Scientist: The target is a DNA-binding MarR family transcriptional regulator from Microbacteriaceae, and the chain shown may be one domain of it.
Target sequence: MGQESQADAVRQIEEALLTLRLGAGRGGPRPPWGDGPPPWAGGHGPGPLGARRRHDHEPHARGMHGGARIRLLEFLAGSSSGVGISEIAEAVEVDQPRASRLVADGAARGFVTRSVDPGDARKSVVTITDAGRQMLDTVRAGRTSAVTDALSGFTPDETALFAELLSRFAAAWPRPGR
Starting binder, 65 residues: SIRRILIVLQFIFMILDARIDYLKEKIKENGGEESKKLKKELKKVKDIKFDLEQIYDDLLIKELQ

Folding the sequences together gives this model.
């Protein structure tokens, strides 16, 4: 019970932080300063305050969120089949030329492969390689380690309560269209 | 340290994303020459974000290895 509950709490915290990161990064409430110099510290809290202590990996559960290349790998790892360039562009939030460049870079690094769709020779099919999956696993492990390190001063009861409260807070956080 | 640089880049990405969303909304609200100016700025901001993300991922991979 206790060890399984601790692991569940860590996973719950990771998920809540990712939800907040996506909301803030993709369309959480826009501060009034959104197109000018921000007055910070901001409605999202002071920047490095989200960088808890130490582990340098956070604001991380938030801060280990990767850029476009890591988001590409996450998208491909979650896809049951290969995907095309236009699907990648949408998922990674870049234009099509940049998605193509990102895929070419990923292929050069051995993280993805690009081939021709057997059913339609005019379409590219992109899949993740074992090396790409391993890189993604390393990023994910760094995220879990950062959360675990941040919890080192918490009791198990505090950890469980924090996970629950943070999950409720993340679910209530304002999103676009509200 | 590399870790501090990664943290700073994450805050920069949050700012750039807010700017991108603002420009997208302004493009919807405007037409003609103003919309064309806003679209040029949007592309520039997206290009800057993409370039910084490549640097970010290179640093992240190096730090985790």
């Amino acid at each position: 019970m206790g060890q399984e509950s601790q692991a569940d709490a860590v996973r719950q915290i990771e998920e809540a932080l990712l939800t907040l990161r996506l909301g803030a990064g993709r369309g959480g409430p826009r501060p009034p300063w959104g197109d000018g110099p921000p007055p910070w510290a901001g409605g999202h809290g002071p920047g490095p305050l989200g960088a808890r202590r130490r582990h340098d990996h956070e604001p991380h559960a938030r801060g280990m969120h990767g850029g476009a290349r890591i988001r590409l790998l996450e998208f491909l790892a979650g896809s049951s089949s290969g995907v095309g360039i236009s699907e990648i562009a949408e998922a990674v939030e870049v234009d099509q030329p940049r998605a193509s460049r990102l895929v070419a870079d990923g292929a050069a690094r051995g993280f993805v492969t690009r081939s021709v769709d057997p059913g339609d020779a005019r379409k590219s099919v992109v899949t993740i390689t074992d090396a790409g999956r391993q890189m993604l696993d390393t990023v994910r492990a760094g995220r879990t380690s950062a959360v675990t390190d941040a919890l080192s001063g918490f009791t198990p009861d505090e950890t469980a309560l924090f996970a629950e409260l943070l999950s409720r807070f993340a679910a209530a956080w304002p999103r676009p269209g509200r | 340290s590399i870790r501090r640089i990664l943290i700073v880049l994450q805050f920069i990405f949050m700012i750039l994303d807010a700017r991108i969303d603002y420009l997208k909304e302004k493009i919807k609200e405007n037409g003609g020459e103003e919309s064309k100016k806003l679209k040029k700025e949007l592309k520039k901001v997206k290009d800057i974000k993409f370039d910084l993300e490549q640097i970010y991922d290179d640093l992240l991979i190096k730090e985790l290895q």
The structures and binding effects discussed here are all computed, and none has been measured.

Scientist: The first mutant carries one mutation, methionine in place of Phe50. Claim: it is a better binder than the working design, which for now is the starting design. Agree or disagree?

Colleague: Disagree; it is predicted to bind worse, so the starting design stays. Phe50 is on the binder's second helix, against the target's Ala68, Val94, Arg98 and Leu102. Met50 keeps only Arg98 and Leu102, and the modelled pose shifts. Probably methionine, lacking the flat aromatic ring, fills this patch less well.

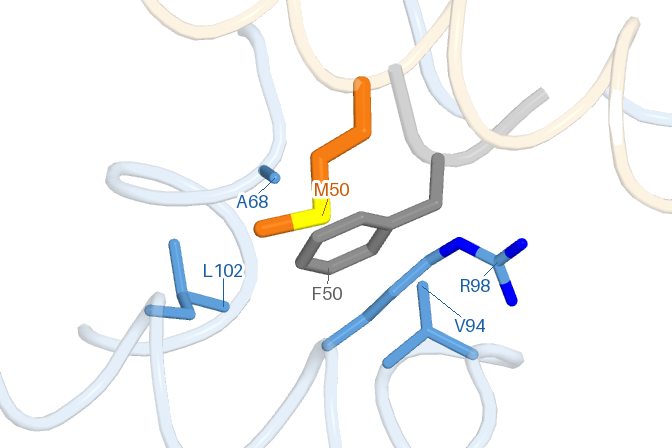
Close-up of methionine in place of Phe50, with the old side chain in gray, the new one in orange and the target's Ala68, Val94, Arg98 and Leu102 in blue. Dashes in these pictures mark polar contacts in a single prediction; a bond that most other predictions lack is treated as absent in the text.

Scientist: Next, four mutations together: lysine in place of Arg3, threonine in place of Asp17, asparagine in place of Asp47 and glutamine in place of Phe50. Suppose someone swapped them all in. Would that be an upgrade for binding?

Colleague: No, a large downgrade is predicted, and the working design is unchanged. The model no longer settles on a way for the two proteins to dock. Before, Asp47 formed a salt bridge with the target's Arg98, despite having the like-charged Asp95 nearby, and Phe50 made its greasy contacts. Arg3 and Asp17, on the first helix, touched nothing consistently. Losing a charge and an aromatic ring from the second helix may explain the collapse, but the four changes can't be separated.

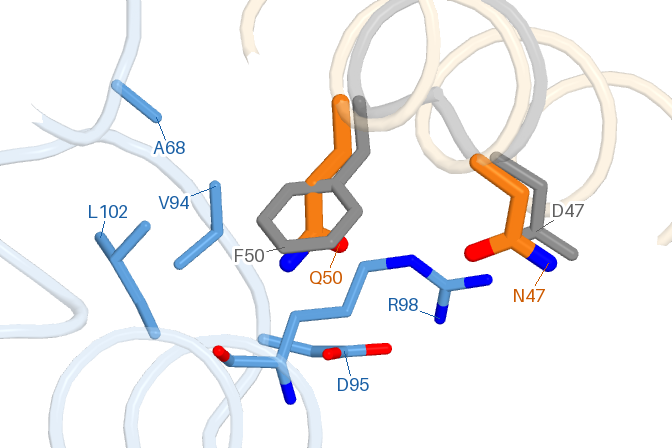
Asparagine in place of Asp47 and glutamine in place of Phe50, laid onto the earlier design's pose, with the target's Ala68, Val94, Asp95, Arg98 and Leu102.

Scientist: Now Arg3 alone, with valine in its place. Is that expected to increase the binder's affinity for the target?

Colleague: No; no real change is expected, and the mutation isn't kept. Position 3 has no lasting contact with the target as arginine or as valine. The pose moves somewhat, but with nothing at stake at this position, a neutral result is unsurprising.

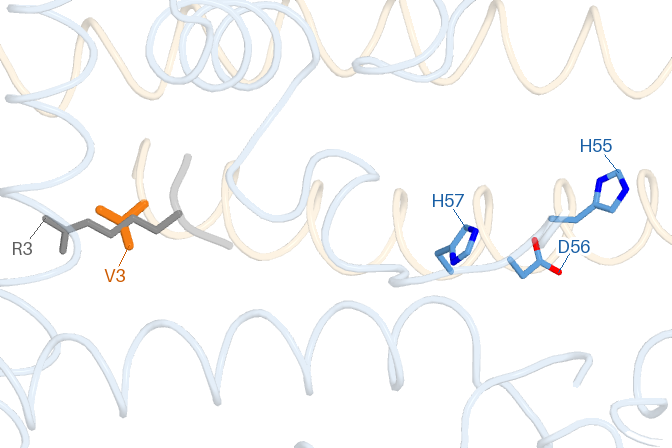
Close-up of valine in place of Arg3, with the target's His55, Asp56 and His57.

Scientist: Back on the second helix, glycine in place of Asp57. What is the expected affinity change?

Colleague: A large decrease, so the working design stands. Asp57's side chain hydrogen-bonds to the backbone of the target's Gly67, Ala68, Arg69 and Ile70, and also lies against Gly67 and Arg69. Glycine has no side chain to do any of this, which is the likely reason the docking becomes uncertain.

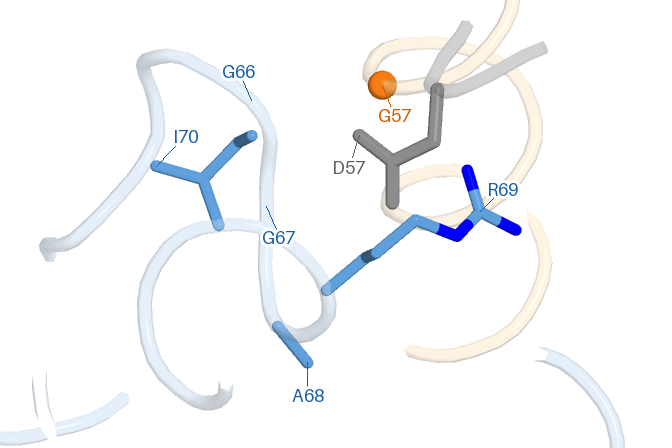
Close-up of glycine in place of Asp57, with the target's Gly66, Gly67, Ala68, Arg69 and Ile70.

Scientist: Another set of four: serine in place of Asp17, methionine in place of Phe50, valine in place of Gln54 and glutamate in place of Asp57. Could you check whether this mutant gives the target a stronger partner than the working design?

Colleague: It is predicted to be a much weaker one, and nothing is carried forward. Again the model finds no placement it trusts. Methionine at 50 was already unfavorable alone. Gln54 had only slight contact with the target's Ala68, Arg69 and Leu102, while Asp57 had its set of backbone hydrogen bonds. Glutamate keeps the charge but is longer, so it may not fit the same spot; with four changes at once, that remains a guess.

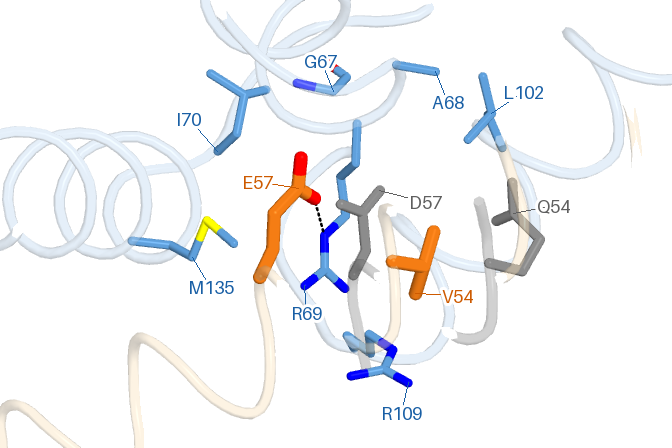
Close-up of valine in place of Gln54 and glutamate in place of Asp57, with the target's Gly67, Ala68, Arg69, Ile70, Leu102, Arg109 and Met135.

Scientist: Then leucine in place of Arg3, asparagine in place of Tyr22, tryptophan in place of Asp58 and arginine in place of Leu60. Does this combination strengthen or weaken the complex with the target?

Colleague: It weakens it severely, by prediction, and the working design is kept. Asp58 formed salt bridges with the target's Arg69 and Arg109; Leu60 only grazed Gly66 and Val139. Arg3 and Tyr22 had no consistent contact. Tryptophan carries no charge to answer those two arginines, which plausibly hurts, though the mutant doesn't isolate it. The docking itself is no longer dependable.

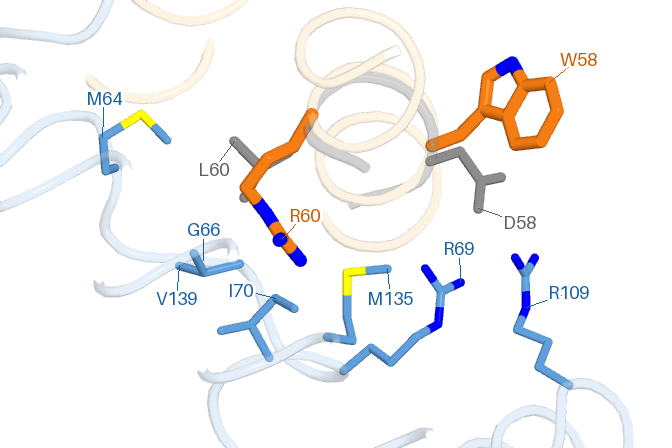
Tryptophan in place of Asp58 and arginine in place of Leu60, laid onto the earlier design's pose, with the target's Met64, Gly66, Arg69, Ile70, Arg109, Met135 and Val139.

Scientist: Position 57 again, this time with leucine in place of Asp57 and nothing else. Claim: this mutant is a better binder than the working design. Agree or disagree?

Colleague: Disagree; it is predicted to bind far worse, and Asp57 stays. Leucine is about as large as aspartate, but its side chain can't hydrogen-bond to the target's backbone at Gly67 through Ile70. Bulk alone, it seems, is no substitute for a polar group here. Once more, the modelled docking is lost.

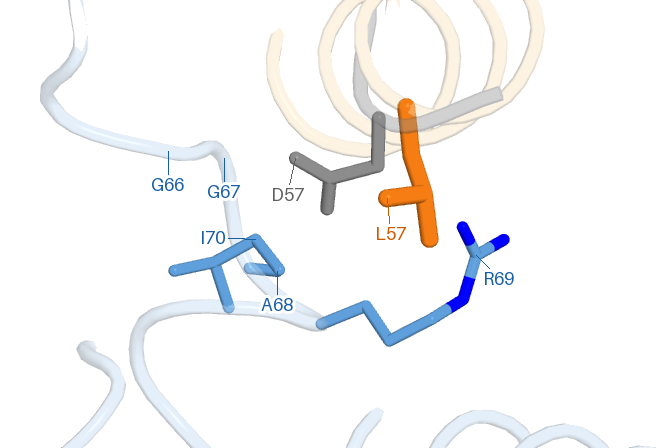
Leucine in place of Asp57, laid onto the earlier design's pose, with the target's Gly66, Gly67, Ala68, Arg69 and Ile70.

Scientist: On the first helix, suppose someone swapped in phenylalanine in place of Ile7. Would that be an upgrade for binding?

Colleague: No, more of a wash in the predictions, so Ile7 remains. Neither side chain holds a contact with the target. The pose shifts, and the binder's Leu60 comes to rest on the target's Val139, but that small gain doesn't change the overall result.

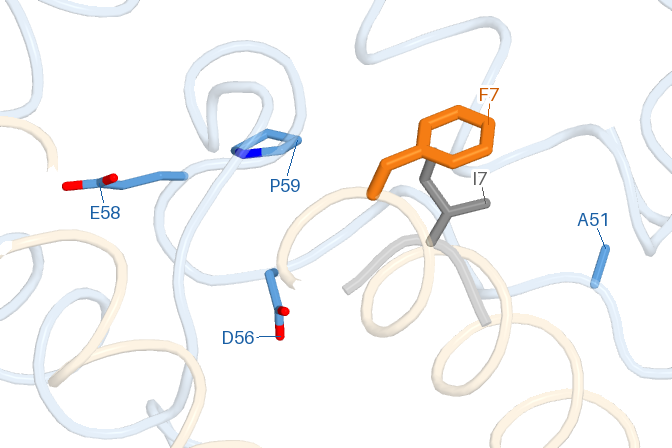
Close-up of phenylalanine in place of Ile7, with the target's Ala51, Asp56, Glu58 and Pro59.

Scientist: Four more together: asparagine in place of Asp21, isoleucine in place of Phe50, valine in place of Ile61 and alanine in place of Leu64. Is the mutant expected to bind the target with higher affinity?

Colleague: No; a large decrease is expected, and the working design doesn't move. Phe50, Ile61 and Leu64 all made nonpolar contacts, Ile61 with the target's Met135 and Leu64 with Thr138 and Val139. All three become smaller, so a thinner greasy surface is a reasonable suspect for the lost docking. Asp21 had no consistent contact, and no single change can be blamed.

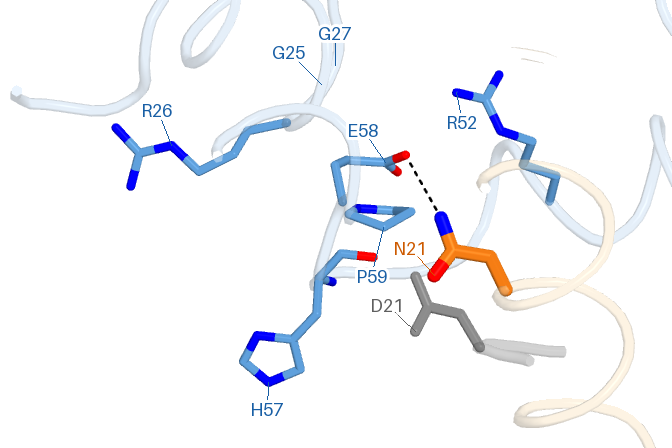
Close-up of asparagine in place of Asp21, with the target's Gly25, Arg26, Gly27, Arg52, His57, Glu58 and Pro59.

Scientist: What about going larger at that last position, with phenylalanine in place of Leu64 as the only mutation? What is the expected affinity change?

Colleague: None to speak of, so leucine is retained for now. Phe64 trades the target's Thr138 and Val139 for Gly142 and Arg143, while the binder's Leu60 picks up Val139 as the pose shifts. One set of contacts seems to replace another of similar worth.

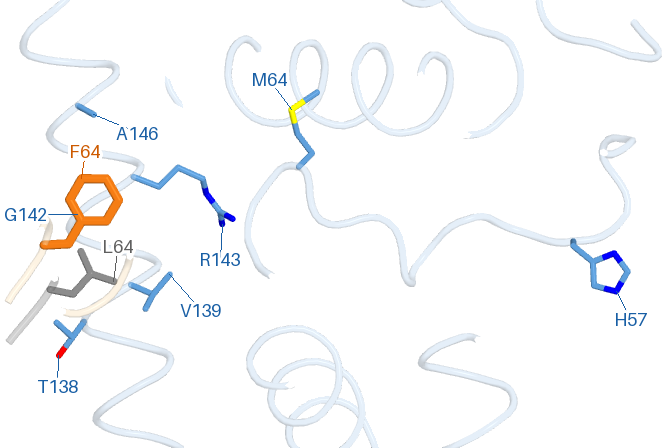
Close-up of phenylalanine in place of Leu64, with the target's His57, Met64, Thr138, Val139, Gly142, Arg143 and Ala146.

Scientist: The same phenylalanine in place of Leu64 now comes with glutamate in place of Arg19, arginine in place of Lys43 and aspartate in place of Glu53. Is this mutant a stronger partner for the target than the working design?

Colleague: Yes, a stronger partner by prediction, and all four mutations are carried forward. Phe64 now reaches the target's Val139, Gly142 and Arg143. Asp53 gives up Glu53's salt bridge with Arg71, but its side chain hydrogen-bonds to the backbone of Ala68. Elsewhere, Asp47 adds a salt bridge with Arg101 and Ile61 meets Ile70, while Phe50 loses Ala68. Arg43 only brushes Arg98, and position 19 touches nothing. Phe64 was neutral by itself, so the gain may lie in the other changes or in the combination.

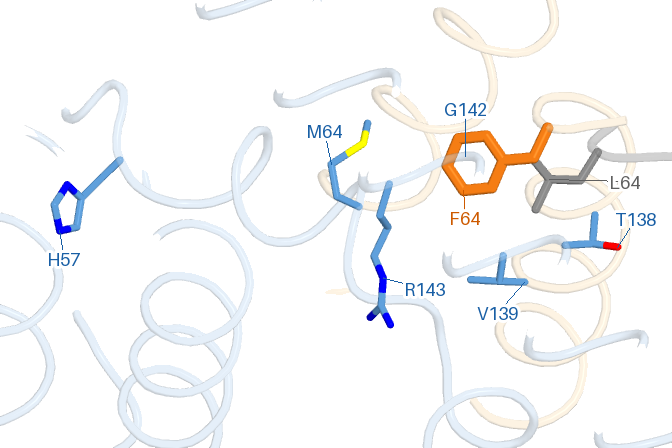
Close-up of phenylalanine in place of Leu64 in the four-mutation mutant, with the target's His57, Met64, Thr138, Val139, Gly142 and Arg143.

Scientist: From that new working design, glutamate in place of Phe11, on the first helix. Does it strengthen or weaken the complex with the target?

Colleague: It strengthens it, according to the predictions, and Glu11 joins the working design. The contacts don't show why. Neither residue touches the target consistently, the binder's Ile15 loses the target's Trp40, and Asp21 ends up near the like-charged Asp56.

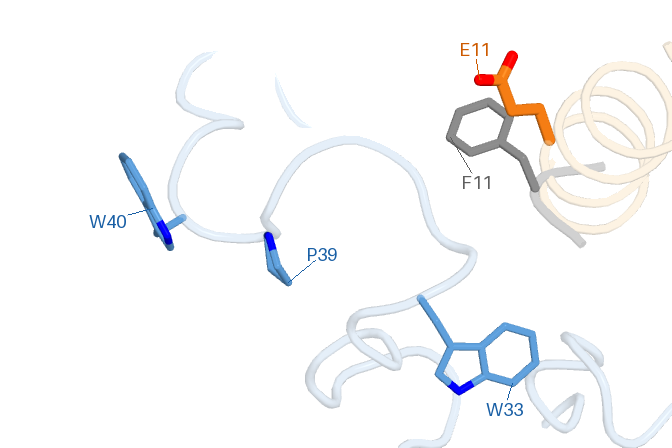
Close-up of glutamate in place of Phe11, with the target's Trp33, Pro39 and Trp40.

Scientist: Next, asparagine in place of Arg43. Claim: this mutant is a better binder than the working design. Agree or disagree?

Colleague: Agree, it is predicted to bind better, and Asn43 is kept. The binder's backbone at position 43 hydrogen-bonds to the target's Arg98 before and after. Asparagine adds a side-chain hydrogen bond to that same arginine. It also removes a positive charge from beside another one, which probably helps.

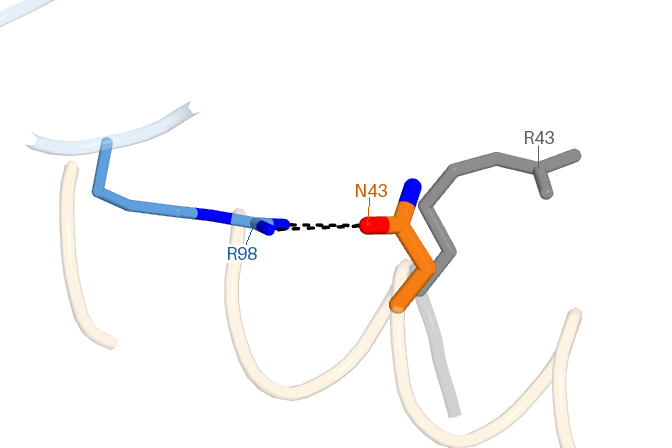
Close-up of asparagine in place of Arg43, with the target's Arg98.

Scientist: Suppose someone swapped in glutamate in place of Asp53, returning that position to its original residue. Would that be an upgrade for binding?

Colleague: No, a downgrade is predicted, so Asp53 stays. In the working design it forms a salt bridge with the target's Arg62, hydrogen-bonds to the backbone of Ala68 and sits against Gly67 and Ala68. Glu53 pairs with Arg71 instead and keeps only Gly67. The pose shifts too, costing the binder's Phe13 its contact with Arg62 and Lys46 its salt bridge with Asp95. The charge is the same, so the extra length is the likely problem.

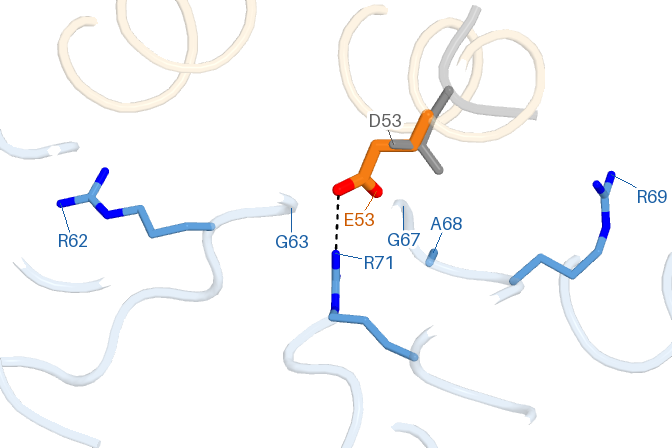
Close-up of glutamate in place of Asp53, with the target's Arg62, Gly63, Gly67, Ala68, Arg69 and Arg71.

Scientist: Last, glutamine in place of Glu25, glutamate in place of Lys49, alanine in place of Gln54 and glycine in place of Tyr56. Is this mutant expected to have a higher affinity for the target?

Colleague: No; a decrease is expected, and the working design stands. Tyr56 lay against the target's Arg62 and Gly66, with its side chain hydrogen-bonded to the backbone of Gly63; glycine loses all of that. Ala54 can't replace Gln54's hydrogen bond to Arg69. Glu49 removes a like charge from near Arg62 but has only slight contact there and with Glu58. Position 25 touches nothing, and Ile61 gains Ile70 as the pose shifts. The lost polar contacts probably outweigh the gains, but the shares can't be divided.

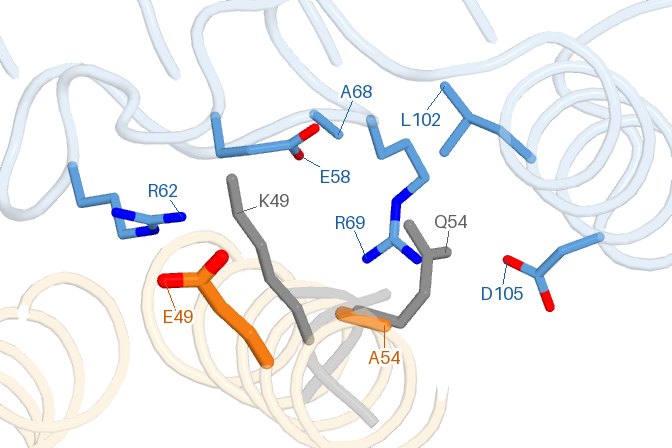
Close-up of glutamate in place of Lys49 and alanine in place of Gln54, with the target's Glu58, Arg62, Ala68, Arg69, Leu102 and Asp105.

Scientist: So which design comes out on top?

Colleague: The one with Asn43, predicted to bind far better than the starting design. It differs from the start by Glu11, Glu19, Asn43, Asp53 and Phe64.
Final design: SIRRILIVLQEIFMILDAEIDYLKEKIKENGGEESKKLKKELNKVKDIKFDLDQIYDDLLIKEFQ

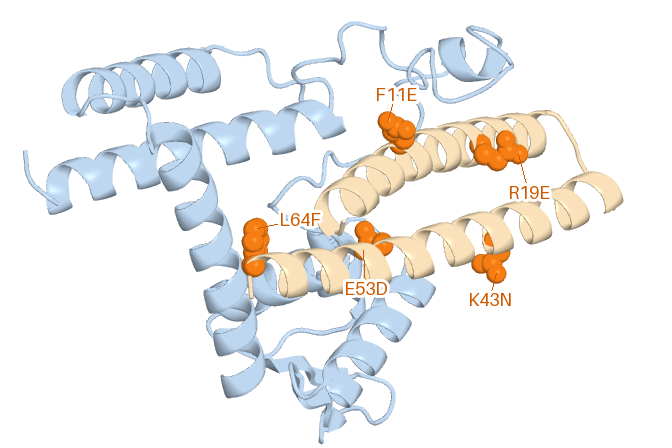
The whole final complex, with the target in pale blue, the binder in pale orange and the side chains that differ from the start as orange spheres.

Scientist: What does this target want from a binder?

Colleague: The predictions favor a second helix that combines well-placed acids with a greasy surface. Position 57 is the clearest case: keep aspartate, whose side chain hydrogen-bonds to the target's backbone around Gly67 to Ile70. Glycine and leucine each failed there alone; glutamate was tried only in a group. At 53, aspartate is favored over the longer glutamate in the improved design.

The target's arginines reward negative charge. Asp47 pairs with Arg98 and Arg101, and Asp58 with Arg69 and Arg109. Both are worth keeping, though each was replaced only alongside other changes. At 43, asparagine is favored over arginine, beside Arg98.

For the greasy part, keep phenylalanine at 50, since methionine alone was worse. Position 64 accepts leucine or phenylalanine about equally in the starting design, and phenylalanine also belongs to the best one. Shrinking 50, 61 and 64 together is best avoided. Gln54 and Tyr56 supply polar contacts that look worth preserving, though they were lost only as part of a group.

The first helix is more forgiving where it doesn't touch the target: valine at 3 and phenylalanine at 7 changed little. Glutamate is favored over phenylalanine at 11, for reasons the contacts leave open.